# Mutating a minibinder against a Lactococcus phage head closure protein

Target, the phage head closure protein from Lactococcus: MWDEEITLLSSSGFTEDELGQQIPTTTAIIVLGYEKPMNRAEFYQAGQSGIEVAYTLVIHPFEYNGEQNLIYQGQRLSVVRHYKVNNEILELVCRLKVGDTNGQ

Starting binder: SRAELRRLEARLAELKPINRRILPAWRSTVDAIVNVKRNEKDPELAARQLAELREDLEFIRPQPEEVFTEFKALIARKAEVEAEIEAAENQ

Here is the predicted structure of the unmutated complex.
Amino acid sequence: MWDEEITLLSSSGFTEDELGQQIPTTTAIIVLGYEKPMNRAEFYQAGQSGIEVAYTLVIHPFEYNGEQNLIYQGQRLSVVRHYKVNNEILELVCRLKVGDTNGQ
Amino acid sequence: SRAELRRLEARLAELKPINRRILPAWRSTVDAIVNVKRNEKDPELAARQLAELREDLEFIRPQPEEVFTEFKALIARKAEVEAEIEAAENQ
Repeated sequence: MWDEEITLLSSSGFTEDELGQQIPTTTAIIVLGYEKPMNRAEFYQAGQSGIEVAYTLVIHPFEYNGEQNLIYQGQRLSVVRHYKVNNEILELVCRLKVGDTNGQ
Repeated sequence: SRAELRRLEARLAELKPINRRILPAWRSTVDAIVNVKRNEKDPELAARQLAELREDLEFIRPQPEEVFTEFKALIARKAEVEAEIEAAENQ
């Protein structure tokens, strides 16, 4: 069900101001996708790599341009990896972009 | 073969302009859907607008996927042909 809003964030390059200084360009593009439930094997493998995976999100492959960050349900996430299942389905494995893992 | 390589390159050049037209149409339709979801408060009107926009999206959807799929297949085949040519030249 392609109905959930996923905002892809790209630092797609730099523009130059009138003084020739590089200014980072950030692009935000909203695409429609959905959340894939994470099965137990995928959860276990993510834990072995020391990365806490929050979501596996699905978008169309043609909409993805290598963005490393996104917003989903008001949360900023980092794309840990992507996996193209077929020509219609690209899975984005995401973790929360938080600087605080205290308590573990 | 070099004849196959030239044919692949010609097809890739043909697909690039088509892709540039179809993807903005897709993007515009997705943006319209998001706008209705966020801003239309009348649920009956929102449902009708979303149904129309989703129908538009489904009409377009095979075109971006078809073009993307063919483009990617052509890139992969081109790489194979280039490797075959290089292997032949090294024998």

Every structure and every effect on binding described here was predicted by a computer model, not measured.

## Round 1: K37Q+R38I+R54L

K37Q+R38I+R54L ranked worse than the starting design. Binder K37 and R38, on helix 1, had formed salt bridges with target E5, and R54, on helix 2, with target D3. The variant could not be placed reliably, perhaps because neutral side chains left this acidic patch without partners.

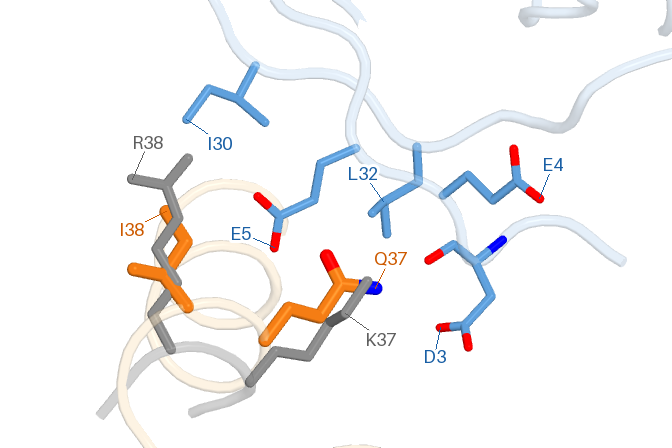
K37Q+R38I overlaid on the earlier pose near target D3, E4 and E5, with old side chains gray, new ones orange and target residues blue. Throughout, dashed lines are the polar contacts of just the one model drawn; some don't hold up in repeat predictions, and the text doesn't count them.

## Round 2: P64V

P64V was predicted to boost binding greatly and became the current lead. Both side chains lay against target F62, while binder L23 lost its contact with that ring. The contacts did not explain the gain, though replacing a proline may have steadied helix 2.

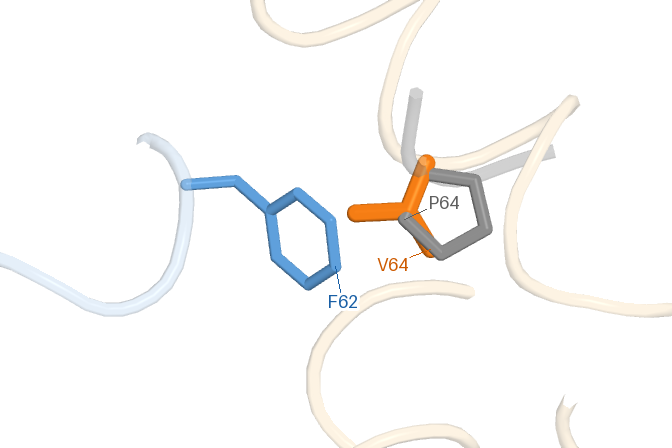
P64V beside target F62.

## Round 3: K37R

K37R left predicted affinity about unchanged and was not kept. Arginine preserved the hydrogen bond to the target's D3 backbone and the salt bridge to E5, but lacked the current lead's salt bridge to D3. Either positive side chain seemed to serve.

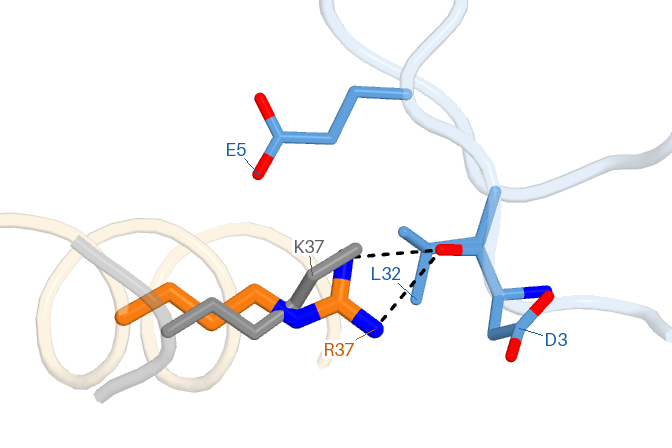
K37R with target D3, E5 and L32.

## Round 4: W26L+R38F+R54W

W26L+R38F+R54W came out far behind the current lead in the prediction, with no dependable pose. Binder W26, on helix 1, had rested against target H60, F62 and E63 and hydrogen-bonded to E63. Losing that ring, or the arginines' salt bridges to target E5 and D3, could have been responsible.

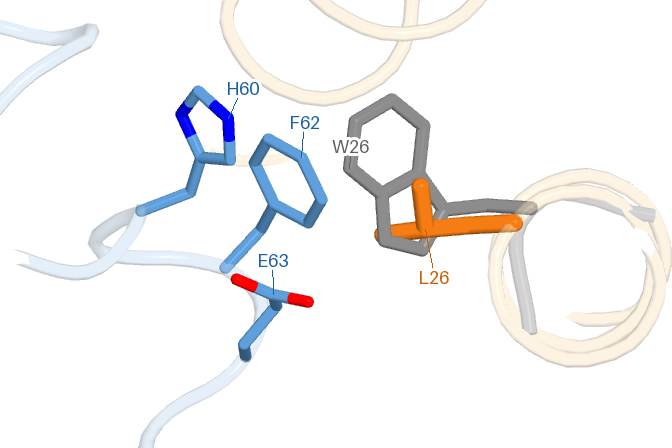
W26L overlaid on the earlier pose, with target H60, F62 and E63.

## Round 5: R54N

R54N was expected to reduce affinity sharply. Arginine had hydrogen-bonded to the target's W2 backbone and paired with D3, whereas the shorter, neutral asparagine made no lasting contact. In this version of the binder, those links apparently mattered.

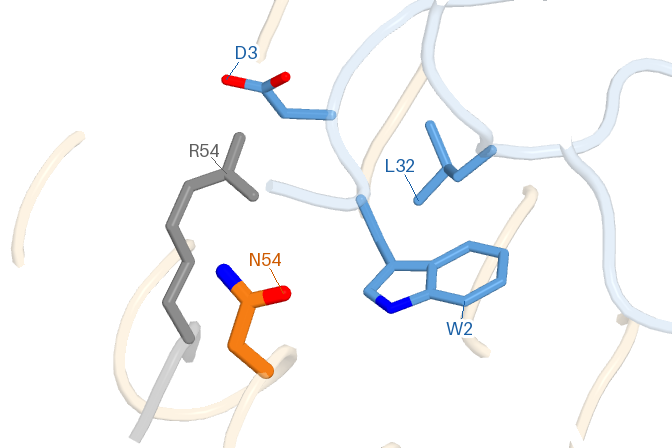
R54N with target W2, D3 and L32.

## Round 6: V64L+F68K+T69A

V64L+F68K+T69A, all on helix 2, ranked worse than the current lead. Binder L64 and K68 still touched target F62, but the lysine missed target P61, which F68 had covered, and alanine lost threonine's contact with target N87. Binder K72 also came near the like-charged target K84. Poorer coverage and repulsion may both have contributed.

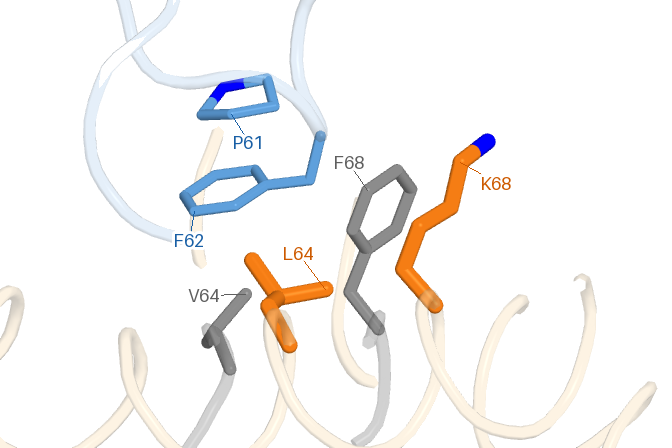
V64L+F68K with target P61 and F62.

## Round 7: R27D

Predicted affinity was far lower with R27D. The helix 1 arginine had leaned on target I29, and the variant had no trustworthy placement. A short, negative aspartate probably suited neither that nonpolar contact nor the generally acidic site.

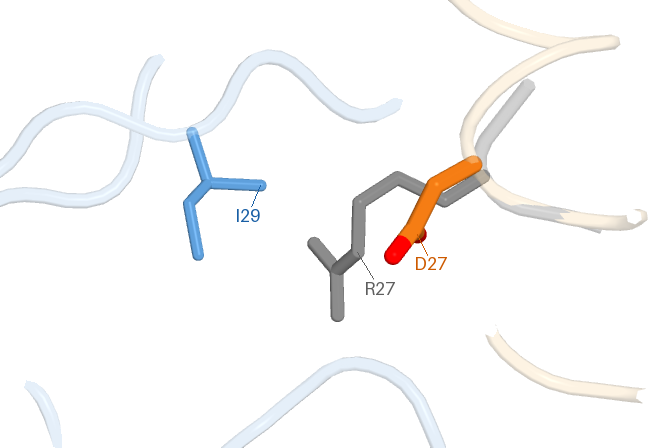
R27D overlaid on the earlier pose beside target I29.

## Round 8: K37E+V64R+F68K

K37E+V64R+F68K was predicted to diminish binding severely, and its pose was uncertain. It reversed a charge that had paired with target D3 and E5 and put charges where nonpolar side chains had met target P61 and F62. Either mismatch was a plausible cause.

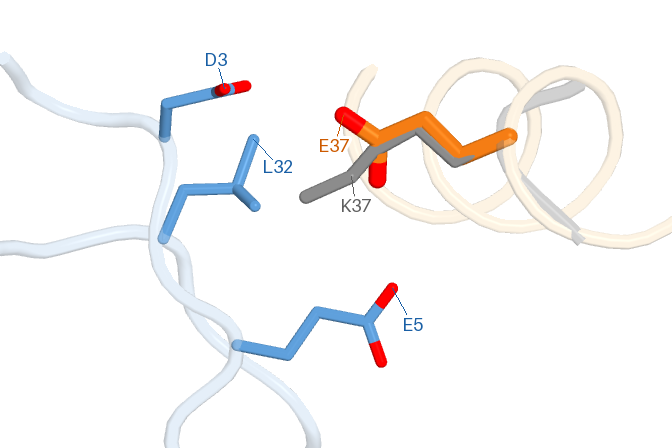
K37E overlaid on the earlier pose, with target D3, E5 and L32.

## Round 9: I33V+R38K+E65A

I33V+R38K+E65A ranked far worse than the current lead. On helix 1, V33 kept the contact with target L32, but K38 lost the salt bridge to target E5 despite its charge. On helix 2, A65 retained target F62 but no longer reached N87 or E88. Binder R61 gained contact with target E88, and binder R54 lost its hydrogen bond to target W2. The shorter side chains may have lacked reach.

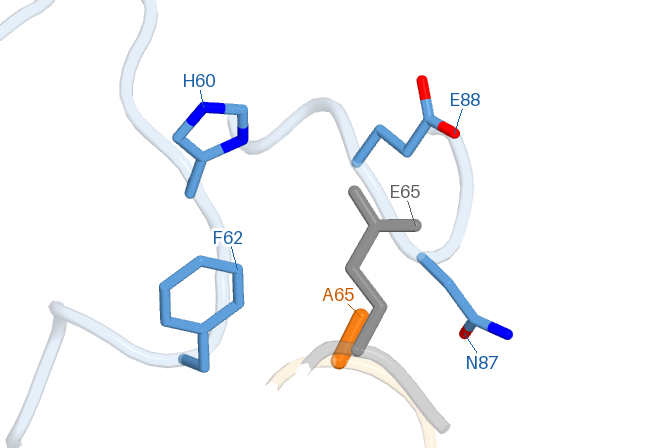
E65A with target H60, F62, N87 and E88.

## Round 10: K37F+R38V+R54E

K37F+R38V+R54E fell far behind in the prediction, and no reliable complex emerged. The positive partners of target D3 and E5 became nonpolar or negative, which likely traded attraction for some repulsion.

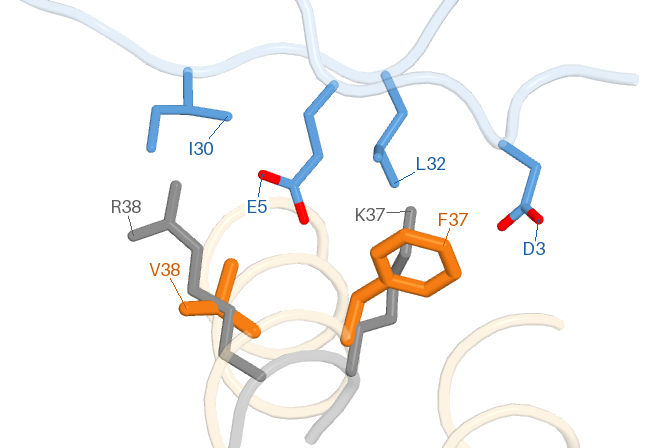
K37F+R38V overlaid on the earlier pose, with target D3, E5, I30 and L32.

## Round 11: W26E+R27L+E65Y

W26E+R27L+E65Y was expected to reduce affinity greatly. Binder R27 had touched target I29, and binder E65 target F62, N87 and E88, but the new contacts could not be established. One suspect was the glutamate replacing tryptophan beside the negative target E63.

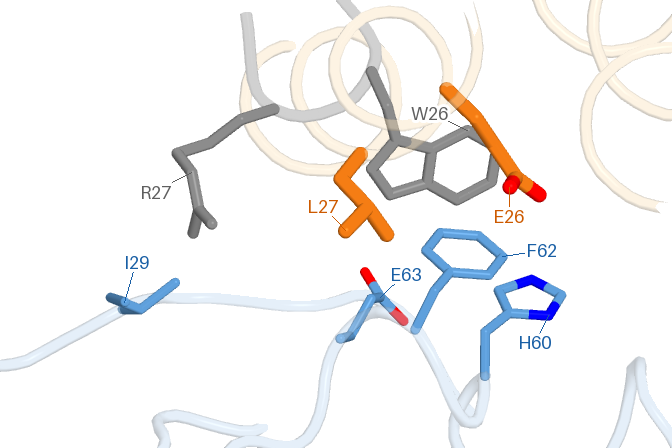
W26E+R27L overlaid on the earlier pose, with target I29, H60, F62 and E63.

## Round 12: K37R+E65V+F68Y

K37R+E65V+F68Y was expected to enhance affinity and joined P64V in the current lead. Binder V65 kept glutamate's contacts with target F62, N87 and E88 without placing a negative charge beside E88. Binder Y68 still covered target P61 and F62. Binder R37 kept lysine's polar links and also pressed against target D3, while binder R61 gained a hydrogen bond to target H60. Relief of repulsion was a reasonable explanation, particularly as K37R alone had been neutral, but E65V was never isolated.

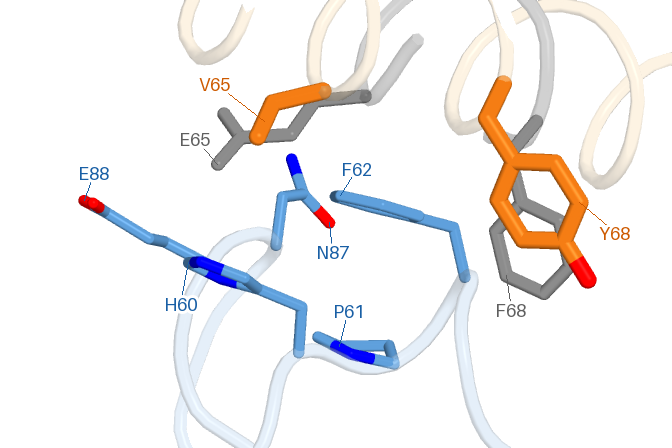
E65V+F68Y with target P61, F62, N87 and E88.

## Round 13: R20Q+R54N+K72Q

R20Q+R54N+K72Q ranked better and became the current lead. Binder position 20 had no stable contact before or after, and Q72 only grazed target K84. Binder positions 54 and 37 lost their salt bridges to target D3, and V65 left target F62. In return, binder Y68 reached target N87 and binder T69 hydrogen-bonded to it.

Removing positive charge near target K84 may have helped helix 2 settle. R54N alone had ranked far worse in round 5, so its cost was presumably offset here or depended on the surrounding sequence.

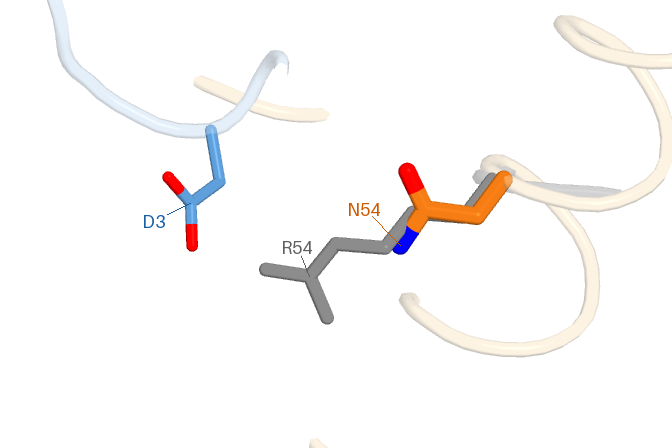
R54N beside target D3.

## Round 14: R27K+R38A+T69W

Predicted affinity was lower with R27K+R38A+T69W. Lysine lost arginine's hydrogen bond to the target's I30 backbone, and alanine lost the salt bridge to target E5. Binder W69 spread across target P61, K84 and N87 and hydrogen-bonded to the N87 backbone, but binder Y68 lost P61 and N87. The tryptophan may have gained its contacts at its neighbor's expense.

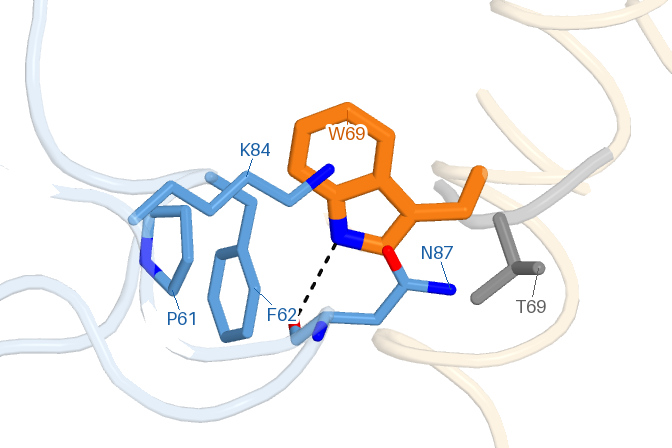
T69W with target P61, F62, K84 and N87.

## Round 15: L23F+W26K+R38M

L23F+W26K+R38M came out far behind the current lead in the prediction. Binder F23, on helix 1, met target F62 more fully than leucine had. Binder K26 kept F62 and formed a salt bridge with target E63 but lost target H60, and methionine gave up the pairing with target E5. The new contacts apparently could not make up for those lost.

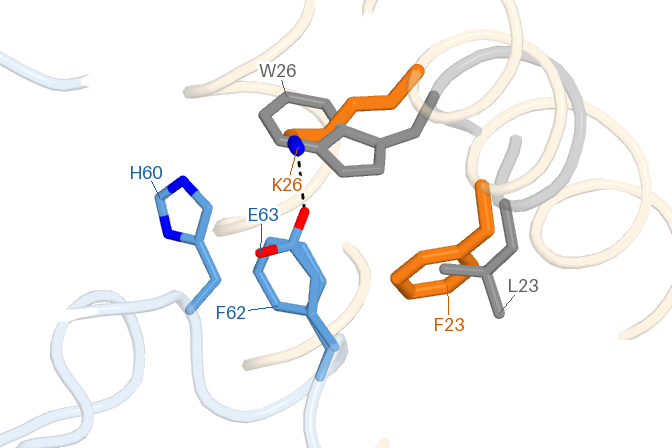
L23F+W26K with target H60, F62 and E63.

## Round 16: L23E+R37K+Y68H

L23E+R37K+Y68H was predicted to diminish binding greatly. Binder E23, like leucine, only brushed target F62. Binder K37 held the target's D3 backbone but touched E5 without a salt bridge. The smaller histidine kept target F62 and lost P61 and N87, so both helices may have loosened their hold.

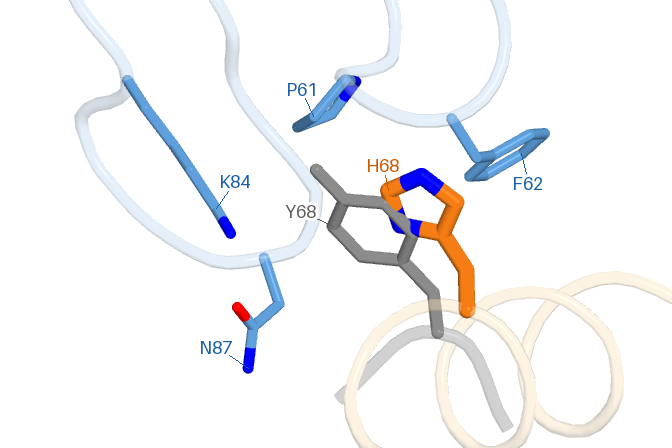
Y68H with target P61, F62, K84 and N87.

## Round 17: Q20E+W26Y+Y68W

Q20E+W26Y+Y68W ranked worse than the current lead. Binder position 20 stayed out of contact. Binder Y26 still lay against target F62 and E63 but hydrogen-bonded to H60 instead of E63. Binder W68 covered target P61 and F62 but not N87, which also lost its hydrogen bond from binder T69. Ring shape seemed to matter beyond aromatic character.

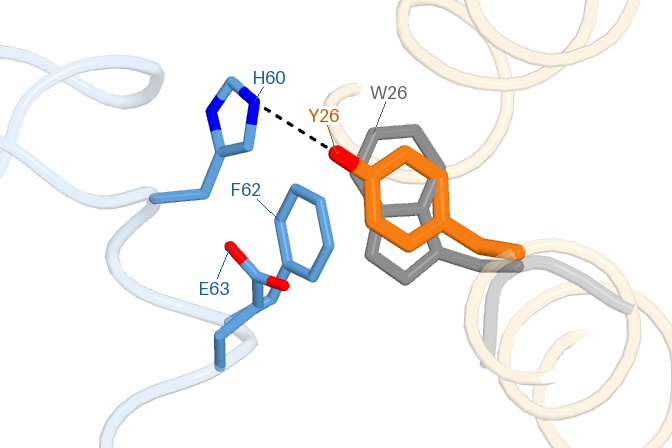
W26Y with target H60, F62 and E63.

## Round 18: R37E+Y68K+T69V

R37E+Y68K+T69V had far lower predicted affinity and no credible pose. It reversed the charge facing target E5, removed the ring covering target P61, F62 and N87, and took away threonine's hydroxyl beside N87. Any of these could have contributed.

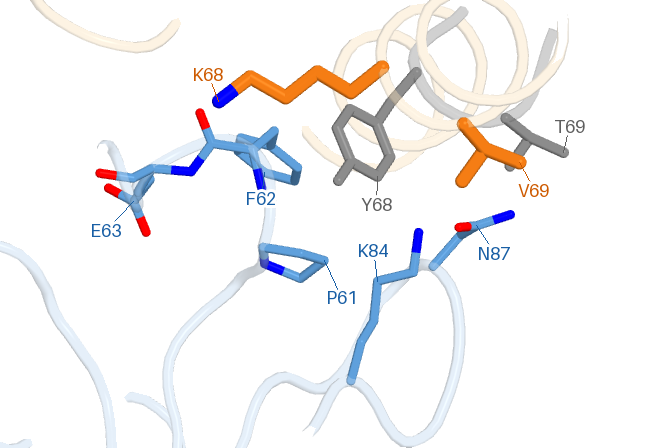
Y68K+T69V overlaid on the earlier pose near target P61, F62 and N87.

## The final design

The best design came from round 13 and ranked far better than the start. It carried R20Q+K37R+R54N+P64V+E65V+F68Y+K72Q.

Final sequence: SRAELRRLEARLAELKPINQRILPAWRSTVDAIVNVRRNEKDPELAARQLAELNEDLEFIRPQVVEVYTEFQALIARKAEVEAEIEAAENQ

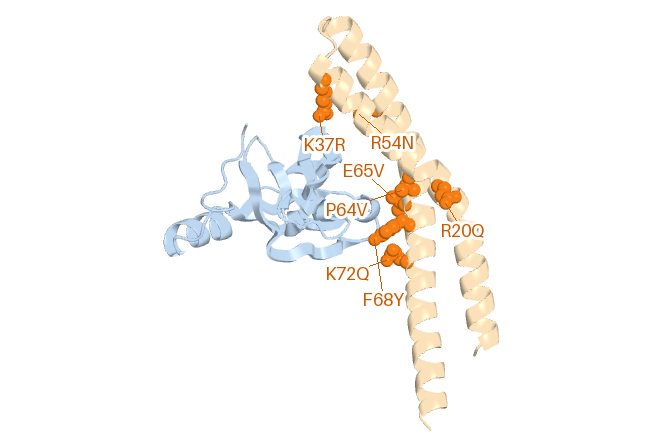
The final complex, with the target pale blue, the binder pale orange and side chains that differ from the start as orange spheres.

## What this target wants from a binder

On binder helix 1, the predictions favored tryptophan at 26 against target H60, F62 and E63, and arginine at 27 by the target's I30 backbone. They favored a positive residue at 37 and arginine at 38, facing the acidic patch of target D3 and E5. Between these, the binder's nonpolar V30, I33 and V34 covered target I30 and L32.

On helix 2, they favored valine over proline at 64, against target F62, the clearest single gain. With support only from combined mutations, they also favored valine at 65 beside target E88, tyrosine at 68 across target P61, F62 and N87, threonine at 69 bonding to N87, and a neutral residue at 72 near target K84. Binder R61, never varied, met target W2 and H60.

The predictions disfavored aspartate at binder position 27, along with combinations that made 37 acidic, replaced W26 or R38, or put lysine at 68. Losing binder R54 was costly alone yet tolerated in a later combination, so that position had to be judged in context.